# Designing a minibinder against a STAS-like domain

Our target was a STAS-like domain-containing protein from Bacillota, possibly just one domain of it: MNNSNSIKLVFDKTITRLAGYPYGEEIYEKQVKDHIDIQKPCTIYFPKNIESIASSFVQGFFSQIIDIIGFQGIEDNISIVSSSEELSEEILKMLI

We began with this 63-residue minibinder: MNFEDLLTEEQFEEFLRNPEEVAERFLEDPKMFRALANFFGKDDPDIVRKWLLSLAEVLRKRQ

Here is the predicted structure of the unmutated complex.
Amino acid sequence: MNNSNSIKLVFDKTITRLAGYPYGEEIYEKQVKDHIDIQKPCTIYFPKNIESIASSFVQGFFSQIIDIIGFQGIEDNISIVSSSEELSEEILKMLI
Amino acid sequence: MNFEDLLTEEQFEEFLRNPEEVAERFLEDPKMFRALANFFGKDDPDIVRKWLLSLAEVLRKRQ
């Protein structure tokens, strides 16, 4: 990996929609928690096959992040890149 | 649905003005507490309070 402090999330290629609070928690724990430093600016990439994301997934995914850096830390440090700018903006709006 | 959608306009304005007192009022209201717990995915009042105050900090800066 040549991009410092970023992570590309991996899902089954047939999945186009993410949903479920426990699933969001699992993806954070398995793919993000020990792989990037959220106390510094970082980028989280959702792969192009993900076309929509339910608020339950977003809330579960960010649950532990909120506990560590707060909503201010998310606004300051977390960048979301996804299949579209519209989806990336929607993800953050589901939190705040 | 985002956080602001859980509240009336008056409740939201009061929350931004005095988040500590309003958060305690929300925690004491069983219907409001359930709505917040479902929104945050947390049913511990201490965590909900902490998250409300953190969220208020961000939202006040956007005003």

Every structure and outcome here is a computed prediction, and none comes from an assay.

The site was a mostly helical face of the target, where the greasy I66, F71 and I96 lay among polar residues such as Q59, S63, D67, Q72 and E75. The binder's fourth helix laid W51, L55 and V58 against the greasy residues, while its S54, K61 and R62 made polar contacts. Binder residues 39 to 42, at the end of the third helix and in the following loop, reached the target's Y21, Q59 and S63. A script chose the changes, and each step was compared with the current lead, the best design up to that point.

Step 1. The W51Y change was predicted to be neutral for binding. In the binder's fourth helix, tryptophan had rested against the target's S63, I66, D67 and F71 and hydrogen-bonded to D67. Tyrosine kept the I66, F71 and D67 contacts and bonded to the S63 backbone, while binder F40 lost touch with F71. One aromatic hydrogen-bond donor apparently stood in for another. The starting design remained the lead.

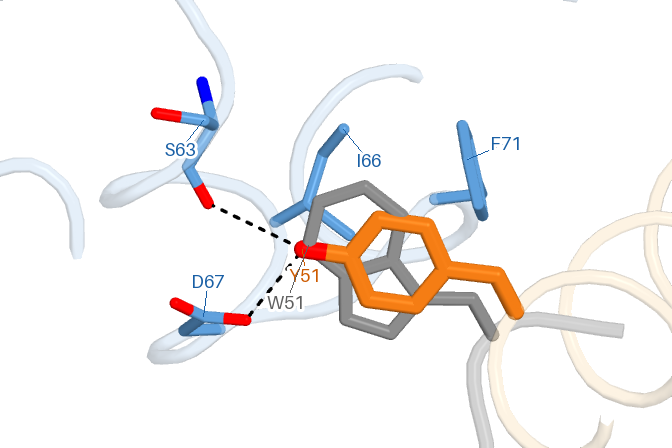
W51Y is shown beside target S63, I66, D67 and F71, with the old side chain gray, the new one orange and the target's residues blue. Dashes in these pictures mark polar contacts in a single prediction; only those that persist from model to model count as bonds in the text.

Step 2. For the N2S variant, the computed verdict was strongly beneficial. This loop residue near the binder's N-terminus only grazed the target's K93 and I96, before and after, and binder G41 lost its backbone hydrogen bond to target Y21. These contacts did not explain the gain. N2S was carried forward in a new lead.

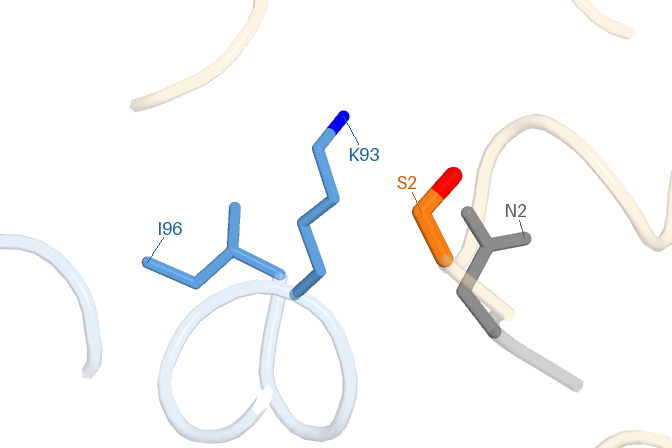
N2S is shown with target K93 and I96.

Step 3. Given W51Y on this new lead, predicted binding dropped sharply. Tyrosine matched tryptophan's contacts with target I66, F71 and D67, and the binder gained packing against K93 and I96. However, binder N38 and F39 lost their backbone hydrogen bonds to target Q59, and F39 left M94. The cost seemingly arose in the third helix, and we kept the lead.

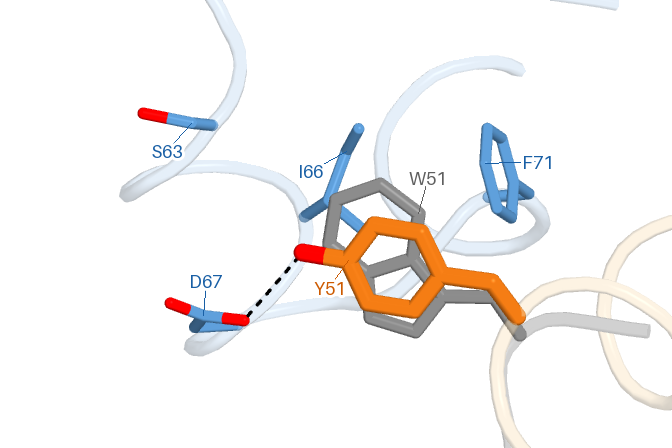
W51Y is shown with target S63, I66, D67 and F71.

Step 4. The S54L change was predicted to hurt binding badly. This serine in the binder's fourth helix had hydrogen-bonded to the backbone of target F71, and with leucine no reliable placement emerged. Leucine has no hydroxyl and probably crowded such a close approach. The change was dropped.

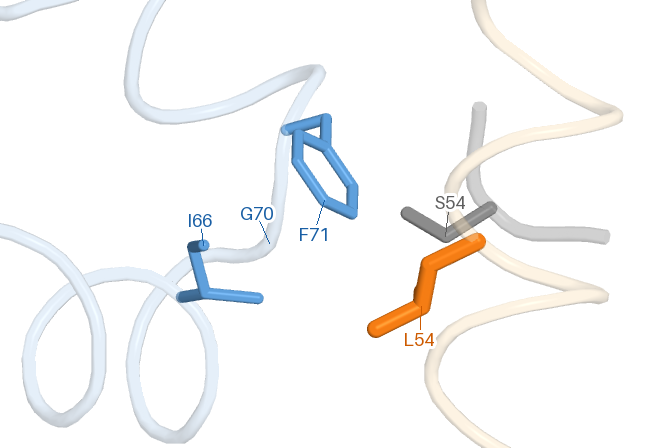
S54L is shown with target I66, G70 and F71.

Step 5. The F40I variant was computed to be strongly detrimental. The phenylalanine, in the binder's third helix, had leaned on target F71, whereas the isoleucine variant could not be positioned with confidence. Another hydrophobic side chain was evidently no automatic substitute. The lead stood.

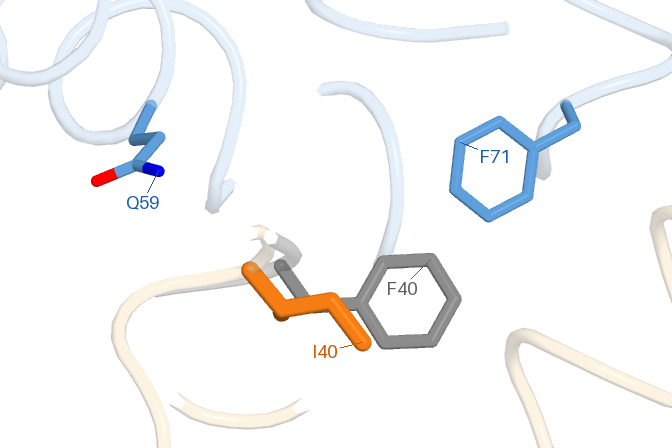
F40I is shown with target Q59 and F71, the variant laid onto the earlier design's pose.

Step 6. With N18D and W51Y together, predicted binding fell steeply. Binder loop position 18 had no lasting target contact in either form, and Y51 preserved tryptophan's contacts with target I66, F71 and D67. Binder N38 lost its backbone bond to target Q59, and F39 came away from M94 and L95. This resembled step 3, so W51Y may have sufficed for the loss. Neither change was kept.

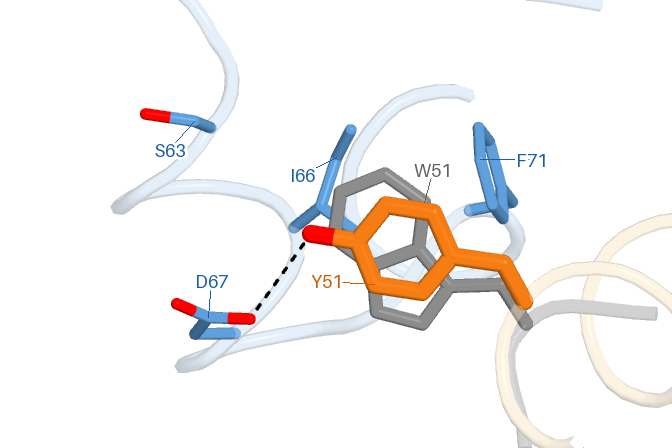
W51Y is shown with target S63, I66, D67 and F71.

Step 7. The S2L change was expected to hurt binding severely. The binder's serine had only brushed target K93 and I96, yet leucine left the complex without a dependable arrangement. With serine ahead of both asparagine and leucine, the position seemed to prefer something small and polar. Serine stayed.

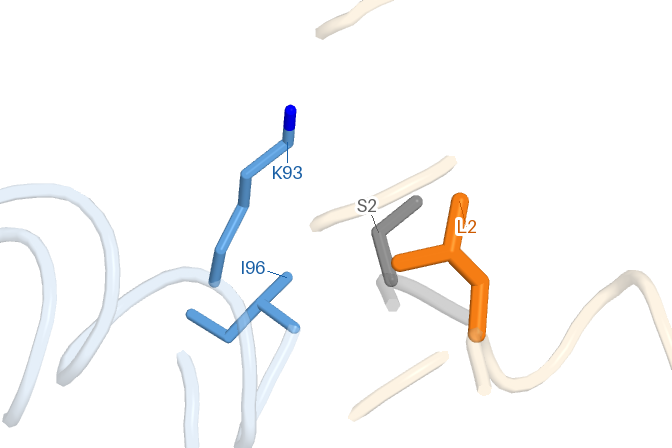
S2L is shown with target K93 and I96.

Step 8. For N18D alone, the computed verdict was inconsequential. That binder loop residue still made no stable target contact. Elsewhere, binder V58 and L59 gained packing against target I96, and K42 lost a hydrogen bond to Y21. This supported W51Y as the main liability in step 6. The lead was unchanged.

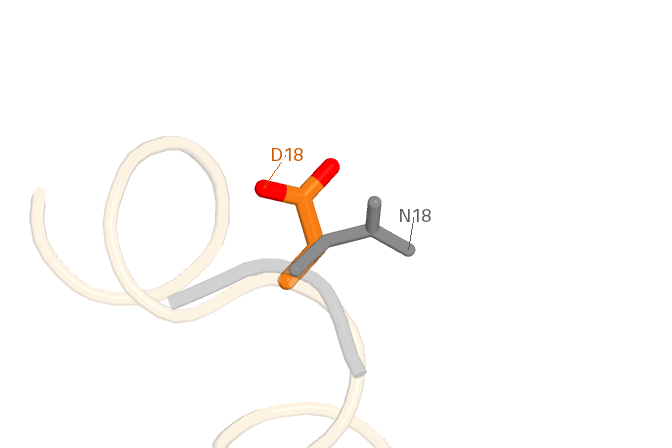
N18D is shown with no target residue close enough to be drawn.

Step 9. Given F40T and W51Y, predicted binding rose. Binder position 40 traded ring packing against target F71 for a backbone hydrogen bond to Y21. Y51 still lay against I66 and F71, but bonded to Q59 where tryptophan had bonded to D67. Binder K42 gained a salt bridge to D67 and a bond to the S63 backbone. Binder N38 and F39 lost their backbone bonds to Q59, and F39 shifted its packing from M94 to Q59.

Since W51Y alone had fared badly on this lead, F40T made the difference in tyrosine's presence, perhaps because a small polar residue let these contacts rearrange. F40T was never tried alone. Both changes entered the new lead.

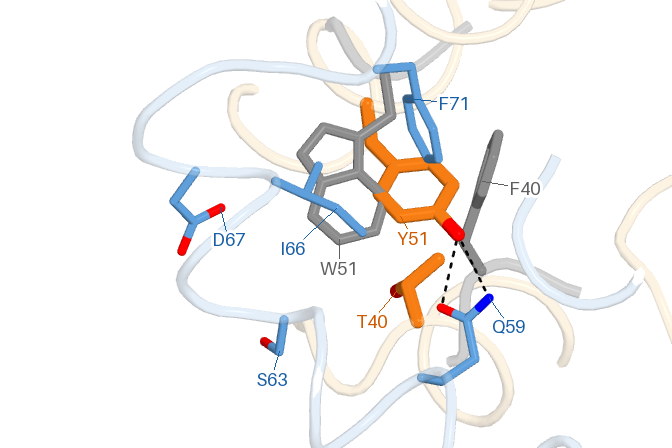
W51Y and F40T are shown with target Q59, S63, I66, D67 and F71.

Step 10. The F39R change was predicted to hurt binding greatly. The ring, in the binder's third helix, had rested against target Q59, and arginine gave no trustworthy docked structure. A flexible, charged side chain was plausibly a poor replacement for a flat nonpolar surface. We kept phenylalanine.

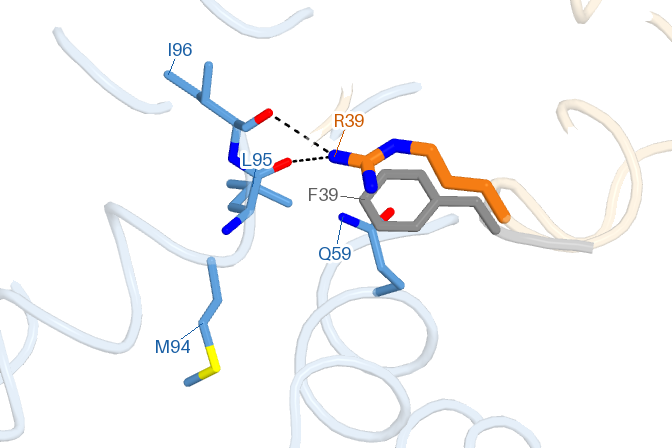
F39R is shown with target Q59, M94, L95 and I96.

Step 11. The variant with Y51D and R62K was computed to be highly detrimental. In the binder's fourth helix, Y51 had covered target I66 and F71 and bonded to Q59, while R62 had paired with E75 and touched I96. The variant's placement was uncertain. Aspartate removed a ring and put negative charge near target D67, and lysine preserved a positive charge, so Y51D was the likelier cause, though neither was isolated. Both were discarded.

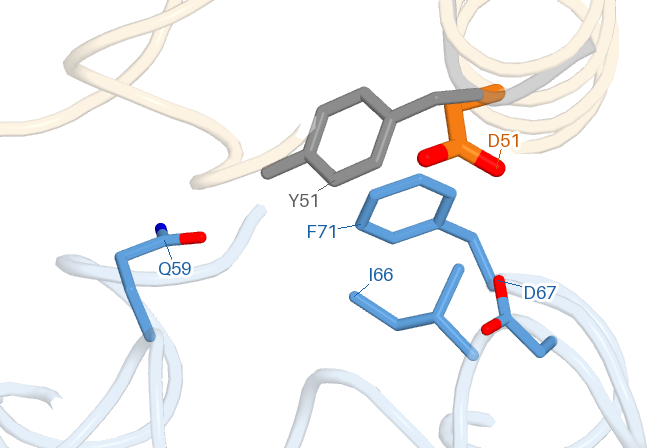
Y51D is shown with target Q59, I66, D67 and F71.

Step 12. With M1L and G41L, expected binding dropped a long way. Both were binder loop residues: M1 had bonded through its backbone to target S55, and G41 had skimmed Y21. No convincing complex was modelled. Glycine permits backbone angles that leucine disfavors, which may have mattered, but the changes could not be separated. The lead held.

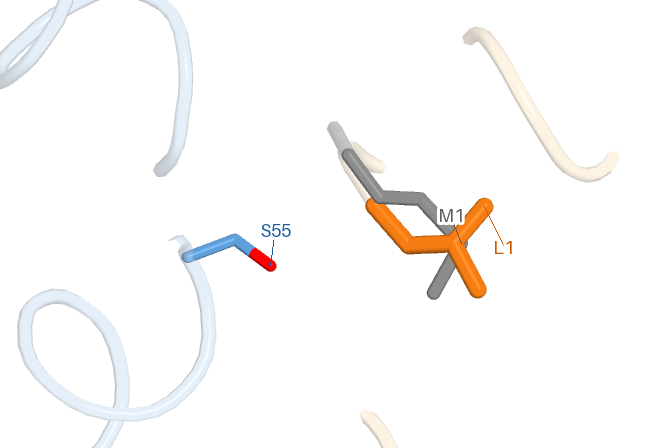
M1L is shown with target S55.

Step 13. The F39Q and V58M changes were predicted to hurt binding heavily. Binder F39 had lain against target Q59, and V58, in the fourth helix, had nestled among F71, Q72, E75 and I96. The variant found no reliable position. Losing the ring or lengthening the valine could each have been responsible, and neither change was adopted.

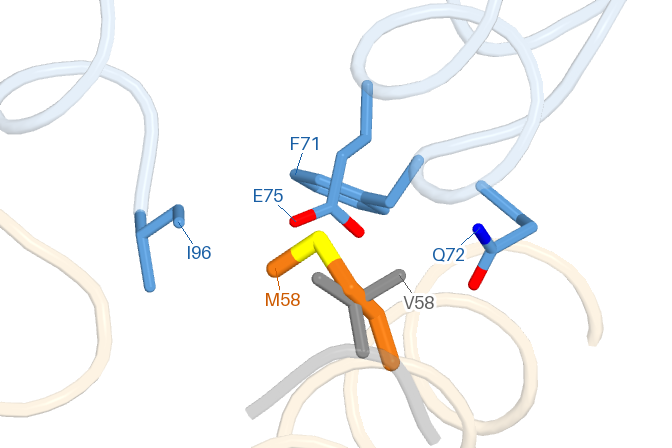
V58M is shown with target F71, Q72, E75 and I96.

Step 14. For the L36I variant, the computed verdict was beneficial. Neither residue at this position in the binder's third helix touched the target consistently, and binder R62 lost its packing against target I96. The contacts offered no explanation, although a subtle adjustment within the binder was possible. L36I joined the lead.

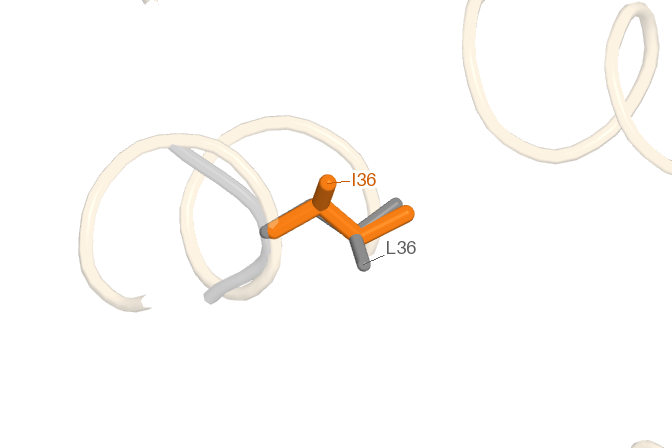
L36I is shown with no target residue close enough to be drawn.

Step 15. Given V58F, predicted binding fell sharply. Phenylalanine kept the binder valine's contacts with target F71, Q72 and E75 and added I96. But binder S54 exchanged its hydrogen bond to the F71 backbone for simple packing, K42 lost its bond to the S63 backbone, and S2 left M94. The larger ring probably displaced the binder enough to spoil those contacts. Valine was retained.

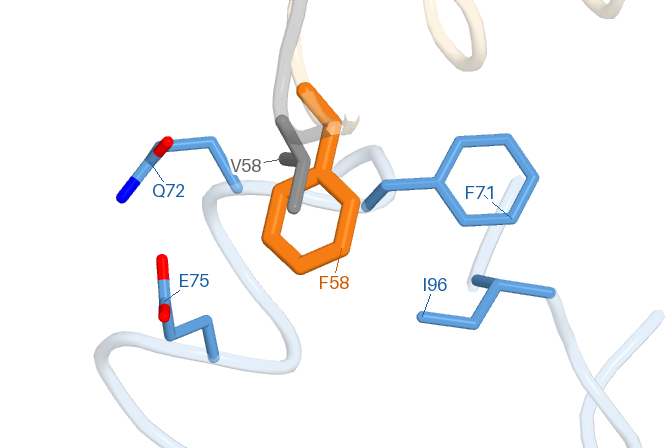
V58F is shown with target F71, Q72, E75 and I96.

Step 16. The L59V change was expected to hurt binding considerably. Leucine, in the binder's fourth helix, had sat against target I96, which valine scarcely reached, although binder V58 picked up contact with it. Valine's shorter reach and poorer fit to helices may both have counted. We kept leucine.

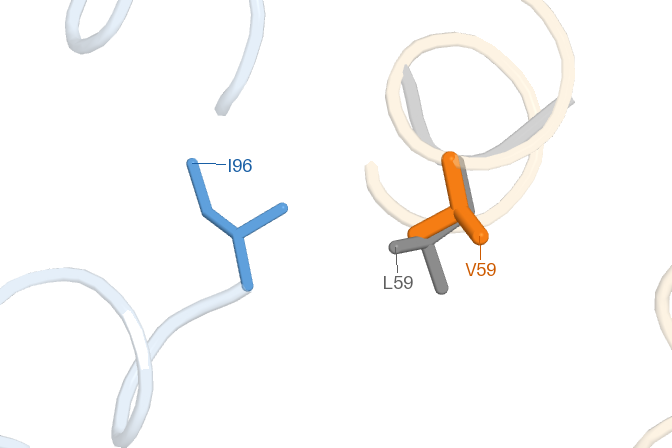
L59V is shown with target I96.

Step 17. The F39L variant was computed to be detrimental. Like phenylalanine, the binder's leucine rested against target Q59, and binder M1 gained a backbone bond to S55. The loss was milder than with arginine in an earlier lead, suggesting that nonpolar character helped but a broad ring served better. The change was left out.

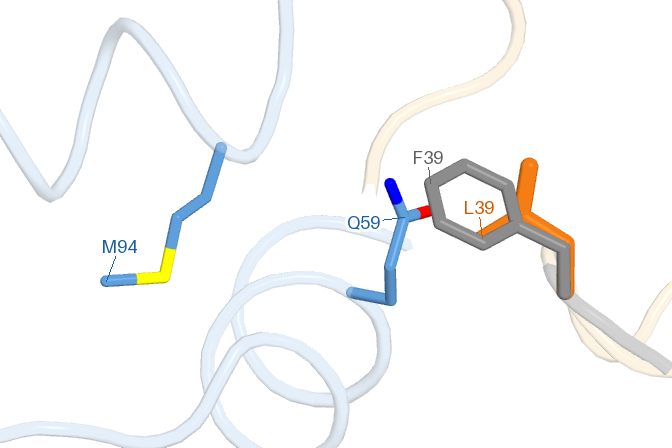
F39L is shown with target Q59 and M94.

The best design overall was the lead from step 14, carrying N2S, L36I, F40T and W51Y. It was predicted to bind far better than the start, with a confidently modelled interface: MSFEDLLTEEQFEEFLRNPEEVAERFLEDPKMFRAIANFTGKDDPDIVRKYLLSLAEVLRKRQ

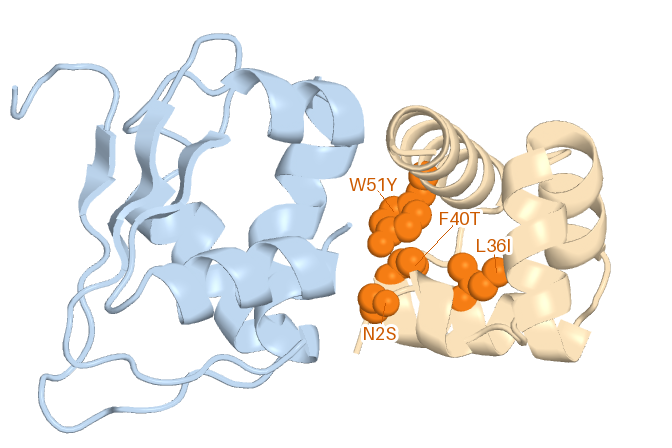
The whole final complex is shown with the target pale blue, the binder pale orange and the side chains that differ from the start as orange spheres.

So what did this target want from a binder? The predictions favored a fourth helix covering the target's I66, F71 and I96 with well-sized side chains: an aromatic at binder position 51, a compact valine at 58 and leucine at 59, alongside the unvaried L55. Around that patch, the favored design had polar partners, with binder S54 meeting the target's F71 backbone, K42 meeting S63 and D67, K61 meeting Q72, and R62 meeting E75. Of those, only S54 was changed on its own.

Elsewhere in the binder, the predictions favored phenylalanine at 39 against target Q59, threonine at 40 paired with tyrosine at 51, a small serine at 2, which ended up against target M94, and isoleucine at 36. They argued against extra bulk at 2, 54 or 58, shortening 59, removing the ring at 39, and isoleucine at 40. They also favored judging changes in context, since W51Y was neutral, harmful or part of an improvement depending on the rest of the binder.